Engineer: The target is a bacterial DUF465 domain-containing protein, and the site lies on its helices. The binder is a nanobody, with both chains numbered sequentially.

Target: MDDEEAEREALERQLAELRAAHRALDARIARLEAEGVVDRLELQRLKKQKLALRDRIALLERYRLPDIIA

Starting nanobody: EVQLLESGGGLVQPGGSLRLSCAASGFSLNFYIMSWVRQAPGKGPEWVSGIDLLTDKIYYADSVQGRFTISRDNSKNTLYLQMNSLRAEDTAVYYCARALGINGGGFIFPEDSGSRGQGTLVTVSS

Computed backbone of the complex, before any changes:
Amino acid sequence: MDDEEAEREALERQLAELRAAHRALDARIARLEAEGVVDRLELQRLKKQKLALRDRIALLERYRLPDIIA
Amino acid sequence: EVQLLESGGGLVQPGGSLRLSCAASGFSLNFYIMSWVRQAPGKGPEWVSGIDLLTDKIYYADSVQGRFTISRDNSKNTLYLQMNSLRAEDTAVYYCARALGINGGGFIFPEDSGSRGQGTLVTVSS
């Protein structure tokens, strides 16, 4: 596998992992808020993690290599 | 399959040095945040150091700042932790791990434990 293809695959894999983690965390936060009995510090911690994941996704998207049109 | 293999642990006297290695396979270290985490017997995990391989920013816990150095060798797809001036409280099993992100409260790791290895034991004792 050439270096450019390996880098593109690694970037796409990480983006997929981050997007899945962000969706899971978003769902977890929504469940905790709907239940109404939640540790406010824990909820704040989870929301900070969600923001950090979103920031990482945006950063990697700026580094995304263009698709090669054959 | 993603795999991380830690090595380089051992028994060392206080004040001594060790270099830990973390060989990655099944993925490239590029674009990841990589970290070292340690767990002393009977204690919870403690984050030690991290490096953001996209931005080259390096992070250390206060307890190891100035004594430990994180680094990598891209040609070997390997992460390192150089540990100097070791103390008894550094005794732990050391793990490397992929992180998904960093916030002001720490590193964010995948739910699945395949993002860290089996660990390497460091014992600092007279």
């Amino acid at each position: 596998m050439d270096d450019e293809e390996a880098e593109r695959e690694a970037l796409e894999r990480q983006l997929a992992e981050l997007r899945a983690a962000h969706r899971a965390l978003d769902a977890r936060i929504a469940r905790l808020e709907a239940e109404g009995v939640v540790d406010r510090l824990e909820l704040q911690r989870l929301k900070k993690q969600k923001l950090a994941l979103r920031d990482r996704i945006a950063l990697l998207e700026r580094y995304r290599l263009p698709d090669i049109i054959a | 399959e993603v795999q991380l293999l830690e090595s380089g642990g051992g028994l060392v006297q206080p004040g001594g040095s060790l270099r830990l290695s973390c060989a990655a396979s099944g993925f490239s270290l590029n674009f990841y945040i990589m970290s070292w985490v340690r767990q002393a017997p009977g204690k919870g995990p403690e984050w030690v150091s991290g490096i953001d391989l996209l931005t080259d920013k390096i992070y250390y816990a206060d307890s190891v700042q100035g004594r430990f150095t994180i680094s990598r060798d891209n040609s070997k797809n390997t992460l390192y932790l150089q540990m100097n001036s070791l103390r008894a409280e550094d005794t732990a099993v050391y793990y490397c791990a992929r992180a998904l992100g960093i916030n002001g409260g720490g590193f964010i790791f995948p739910e699945d434990s395949g993002s860290r290895g089996q660990g390497t034991l460091v014992t600092v004792s007279s």

How do they meet?

Analyst: All structures and outcomes here are computed, not measured. The binder's Phe31 rests on target Glu7, Ala10 and Leu11, while its Asp52 and Arg98 form salt bridges to target Arg56 and Glu17, respectively.

Engineer: What does F31W/Y32F/L100D/I108E do?

Analyst: Predicted binding is reduced, and no reliable pose emerges. Binder Leu100 and Ile108 in CDR3 originally cover target Leu18, Gln49 and Leu53. Carboxylates probably suit that largely nonpolar patch badly, though the aromatic swaps in CDR1 may contribute.

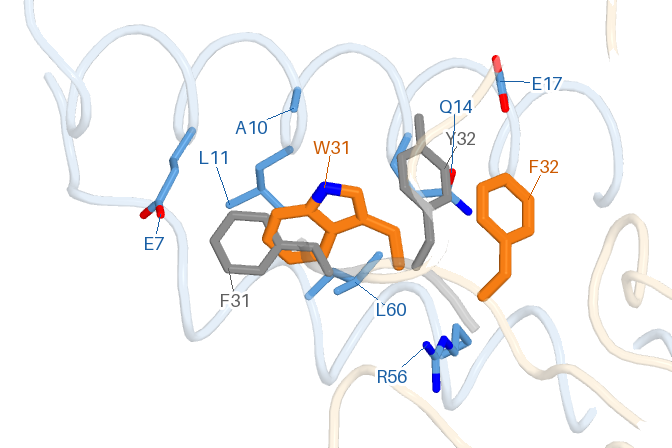
F31W/Y32F near target Glu7, Leu11 and Gln14, with old side chains gray, new ones orange and target residues blue. These views use one predicted model apiece and draw its polar contacts as dashes; the text counts only contacts that most of the models share.

Engineer: And F27V/Y32G/D52L/I108T?

Analyst: This mutant is a poorer predicted binder, with uncertain placement. Leucine cannot keep the CDR2 salt bridge to target Arg56, and glycine removes the ring lying against target Gln14. Either loss could matter.

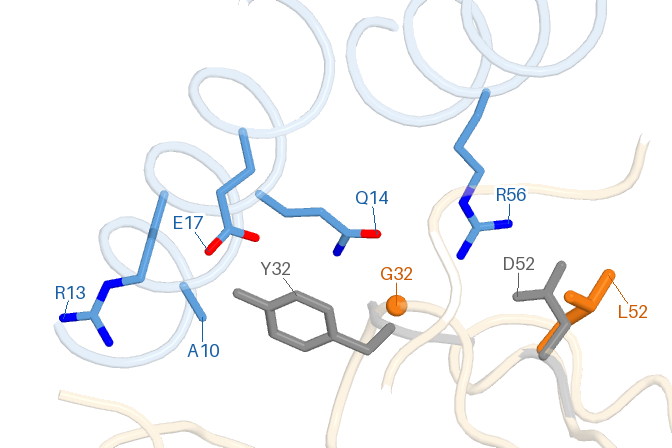
Y32G/D52L overlaid on the earlier pose, near target Gln14 and Arg56.

Engineer: What about F31Y/Y32T/T55W/I102M?

Analyst: Predicted binding is essentially unchanged. Binder Tyr31 hydrogen-bonds to target Glu7 and Trp55 packs against target Leu59, but Thr32 only grazes target Gln14, and binder Ile108 loses target Leu53. Gains and losses may cancel, and the starting design stays.

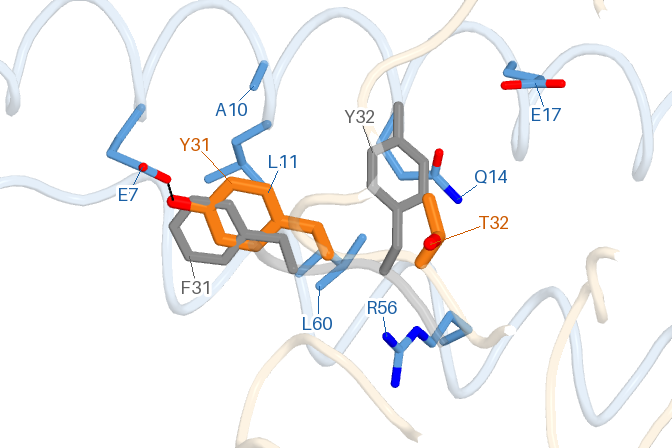
F31Y/Y32T beside target Glu7, Gln14 and Leu60.

Engineer: How does N30F/D52N/I108P fare?

Analyst: It is computed to be unfavorable. Without a dependable pose the reasons are inferred: asparagine lacks the charge that pairs with target Arg56, and proline may distort CDR3 where it meets target Gln49 and Leu53.

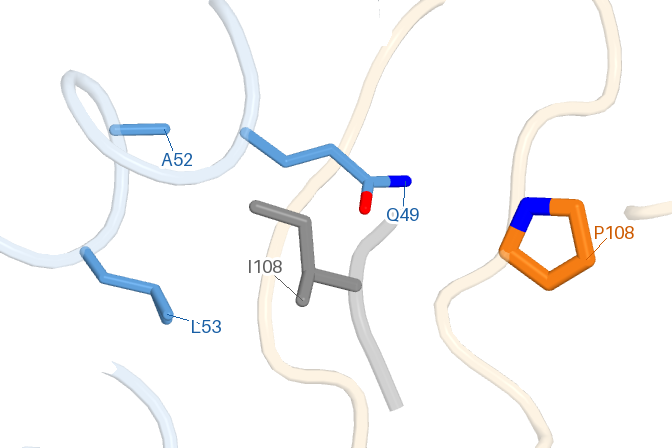
I108P overlaid on the earlier pose, near target Gln49, Ala52 and Leu53.

Engineer: And G26E/N30D/D52L/I108Y?

Analyst: Predicted binding falls, and the pose is unresolved. The salt bridge to target Arg56 is again impossible, and replacing binder Gly26 might disturb its backbone hydrogen bond to target Arg13.

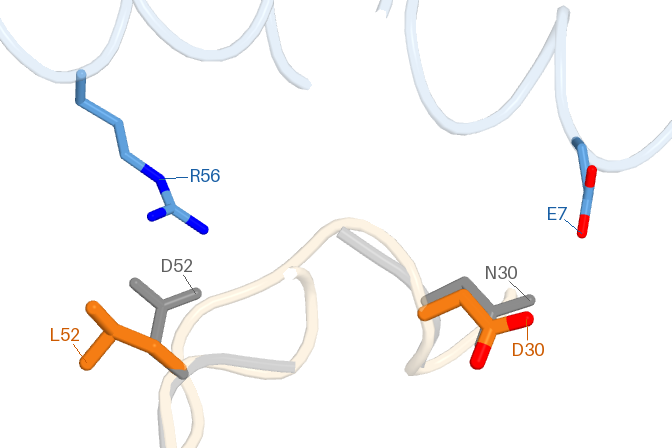
D52L/N30D overlaid on the earlier pose, near target Glu7 and Arg56.

Engineer: What happens with S28K/L54Y/L100E?

Analyst: It is a poorer predicted binder, with no trustworthy pose. Glutamate puts charge where binder Leu100 meets two target leucines, while tyrosine may crowd the space binder Leu54 fills against target Arg56, Leu59 and Tyr63.

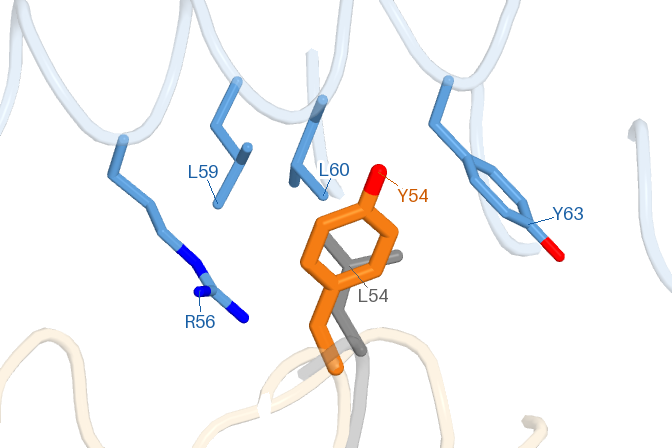
L54Y beside target Arg56, Leu59 and Tyr63.

Engineer: And L54I alone?

Analyst: Predicted binding stays about level. Isoleucine keeps this CDR2 position's contacts and adds target Leu60, while binder Asn30 gains a hydrogen bond to target Glu7. A similar aliphatic side chain seems tolerated, but it is not carried forward.

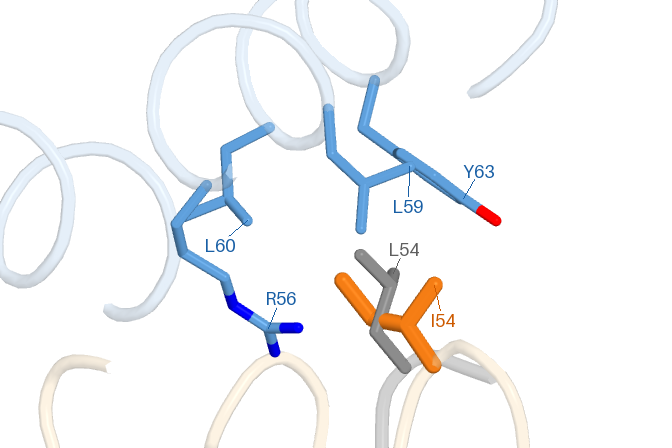
L54I among target Arg56, Leu59, Leu60 and Tyr63.

Engineer: What about N30S?

Analyst: It makes no appreciable difference to predicted binding and is not kept. Binder Asn30 only brushes target Glu7 and Gln14, and serine brushes just Gln14, suggesting a peripheral position.

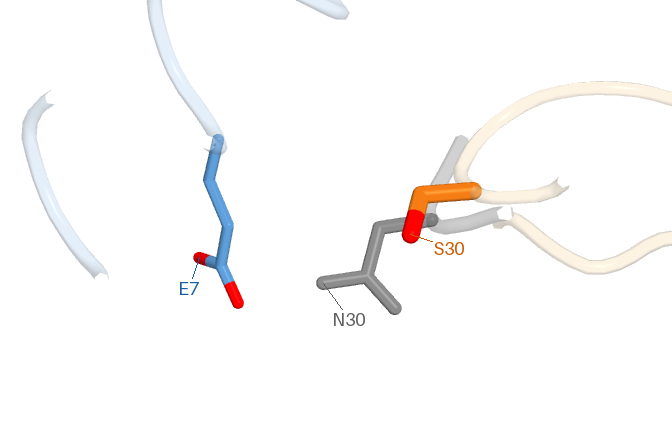
N30S beside target Glu7.

Engineer: How about S28G/F31I/D52Y/N103H?

Analyst: The combination is computed to be unfavorable and cannot be placed reliably. It removes both the ring lying on target Ala10 and Leu11 and the charge facing target Arg56, plausibly weakening two anchors together.

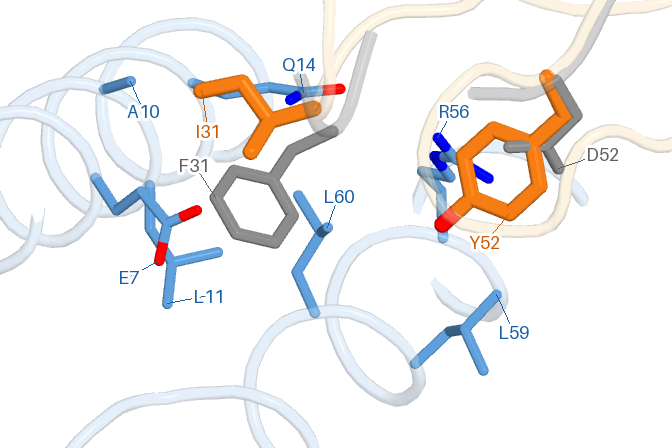
F31I/D52Y overlaid on the earlier pose, near target Leu11 and Arg56.

Engineer: And F31L/D52E/I102T?

Analyst: Predicted binding is reduced, with no convincing pose. Glutamate keeps the charge, but its extra length may misalign it with target Arg56. Leucine also offers less packing surface than binder Phe31, so the cause is unsettled.

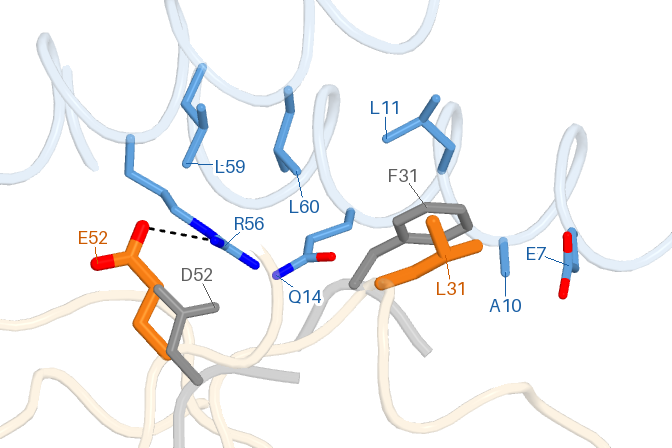
F31L/D52E near target Leu11, Gln14 and Arg56.

Engineer: What does Y32Q/I33W/L54G give?

Analyst: A poorer predicted binder, whose placement is unclear. Glycine removes the side chain resting on target Leu59 and Tyr63, and tryptophan may be too bulky where binder Ile33 meets target Arg56. The glutamine's own effect cannot be separated.

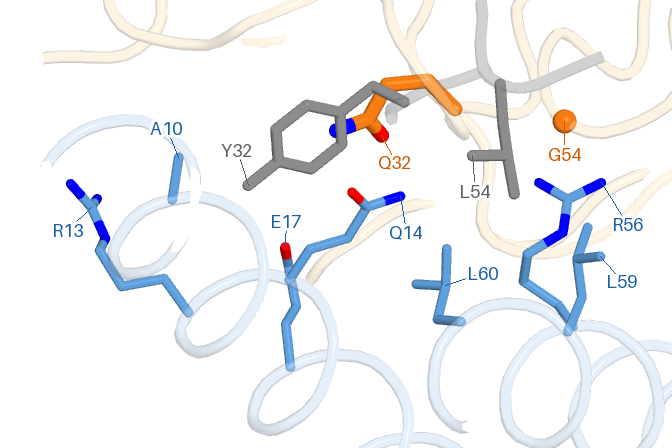
L54G/Y32Q near target Gln14, Arg56 and Leu59.

Engineer: And N103F?

Analyst: Predicted binding is improved. In CDR3, Asn103 only skims target Lys48, Gln49 and Ala52, whereas phenylalanine packs against target Arg45 and Gln49. These long polar side chains have hydrocarbon stems, which probably give the ring a surface to lie on. This becomes the best design so far.

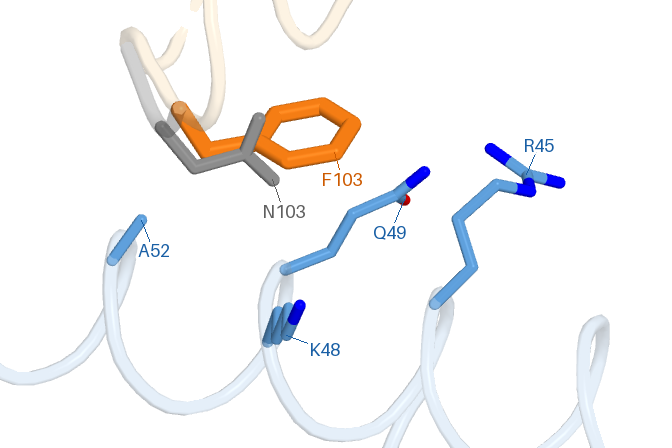
N103F beside target Arg45, Lys48 and Gln49.

Engineer: On that background, what does N30S/Y32Q/A99V/G101A do?

Analyst: It is a better predicted binder, and all four substitutions carry forward. Binder Gln32 hydrogen-bonds to target Gln14 in place of tyrosine's packing. Binder Ala101 sets a methyl against target Ala52 and Leu53, where glycine has no steady contact, and Phe31 now reaches target Leu60. These contacts could explain the gain, since binder Ser30 and Val99 touch little or nothing, but no substitution is isolated.

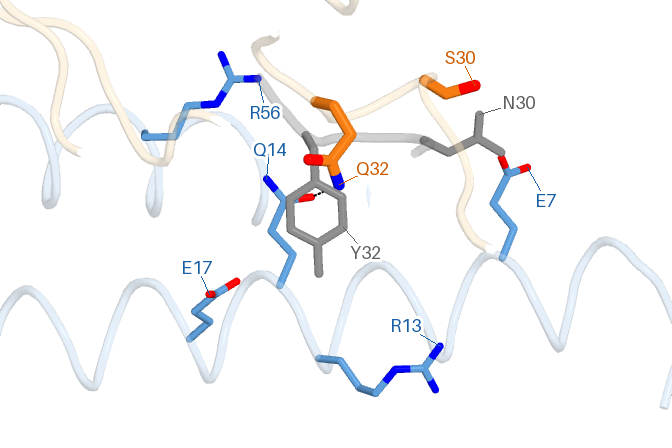
Y32Q/N30S near target Glu7 and Gln14.

Engineer: What about D52E/A101E/I108M/P110L?

Analyst: Predicted binding is sharply reduced, and no reliable pose remains. Glutamate at binder position 101 brings bulk and charge to the methyl's nonpolar spot, a likely conflict. Lengthening the acid facing target Arg56 may add to it.

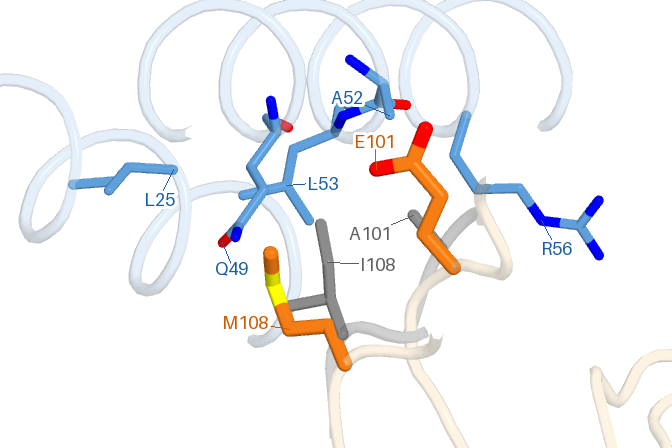
I108M/A101E overlaid on the earlier pose, near target Gln49, Ala52 and Leu53.

Engineer: And F31W/Q32D/L100Y/F103I?

Analyst: This mutant is computed to be unfavorable. Binder Trp31 and Tyr100 still pack broadly, but Asp32 loses the hydrogen bond to target Gln14, which binder Arg98 picks up. Binder Ile103 contacts only target Lys48, whereas phenylalanine also spans Arg45 and Gln49. The losses may outweigh what the larger rings offer.

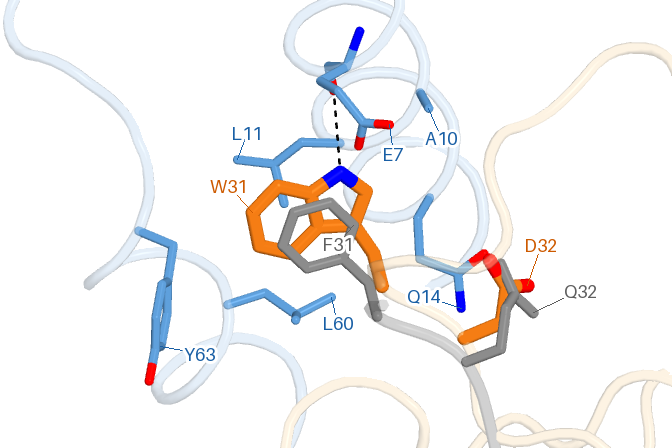
F31W/Q32D near target Glu7, Gln14 and Tyr63.

Engineer: How does S28T/L53W/I102V fare?

Analyst: It is computed to be favorable and becomes the best design so far. The contacts do not explain why. Binder Thr28 trades serine's packing against target Glu7 for a light touch on Ala10, binder Trp53 has no steady contact, and Val102, like isoleucine, merely grazes target Ala52.

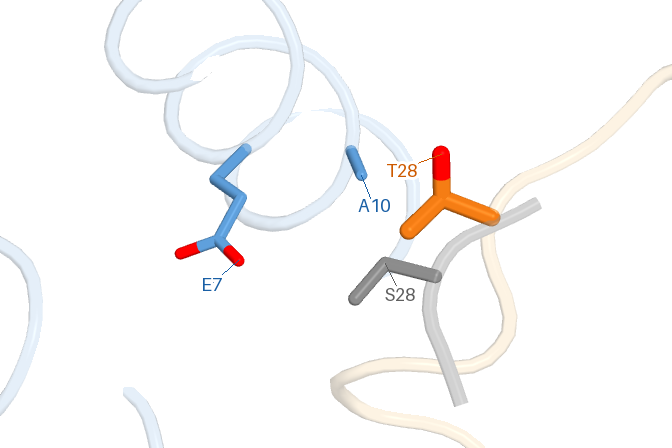
S28T beside target Glu7 and Ala10.

Engineer: What about F31M/V102I/F103T/I108Q?

Analyst: It is a far poorer predicted binder, without a credible pose. Two rings disappear, one against target Leu11, Leu60 and Tyr63 and one across target Arg45, Lys48 and Gln49, while binder position 108 turns polar. Lost packing is the likely cause.

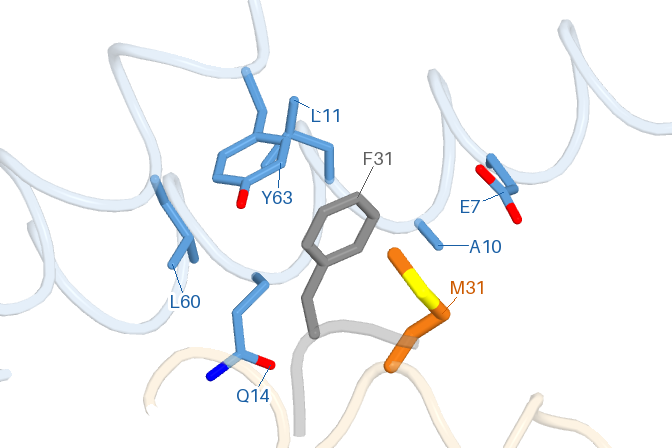
F31M overlaid on the earlier pose, near target Leu11, Leu60 and Tyr63.

Engineer: And D52L/A101V/F103Q?

Analyst: Predicted binding drops steeply, leaving the pose uncertain. The charge paired with target Arg56 and the ring over target Arg45 both go, and valine may be too large against target Ala52 and Leu53. Their separate shares are unknown.

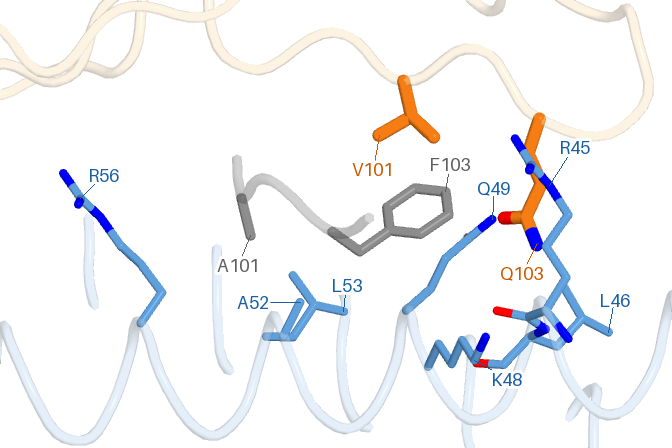
F103Q/A101V overlaid on the earlier pose, near target Arg45, Gln49 and Ala52.

Engineer: Which design is best overall?

Analyst: The one carrying S28T/N30S/Y32Q/L53W/A99V/G101A/I102V/N103F. It is a far better predicted binder than the start, with moderate confidence in its modelled interface.

Its sequence: EVQLLESGGGLVQPGGSLRLSCAASGFTLSFQIMSWVRQAPGKGPEWVSGIDWLTDKIYYADSVQGRFTISRDNSKNTLYLQMNSLRAEDTAVYYCARVLAVFGGGFIFPEDSGSRGQGTLVTVSS

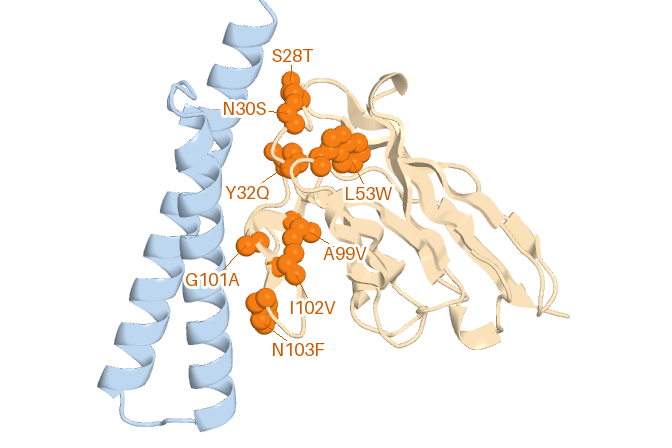
The final complex, with the target pale blue, the binder pale orange and side chains that differ from the start as orange spheres.

Engineer: What does this target want from a binder?

Analyst: The predictions favor an aromatic ring at binder position 31, against target Ala10, Leu11, Leu60 and Tyr63, and another at 103, across target Arg45, Lys48 and Gln49. Only the latter has a gain traced to a single substitution. Aliphatic binder residues fill out the interface: Ile33 on target Arg56, leucine or isoleucine at 54 on Leu59 and Tyr63, Leu100 on Leu18, a small Ala101 on Ala52, and Ile108 on Leu53. The favored polar pairs join binder Asp52, Arg98 and Gln32 to target Arg56, Glu17 and Gln14, respectively.

The predictions disfavor replacing binder Asp52, losing either ring, or placing acids at 100, 101 or 108, although each of these warnings rests on mutants with several substitutions.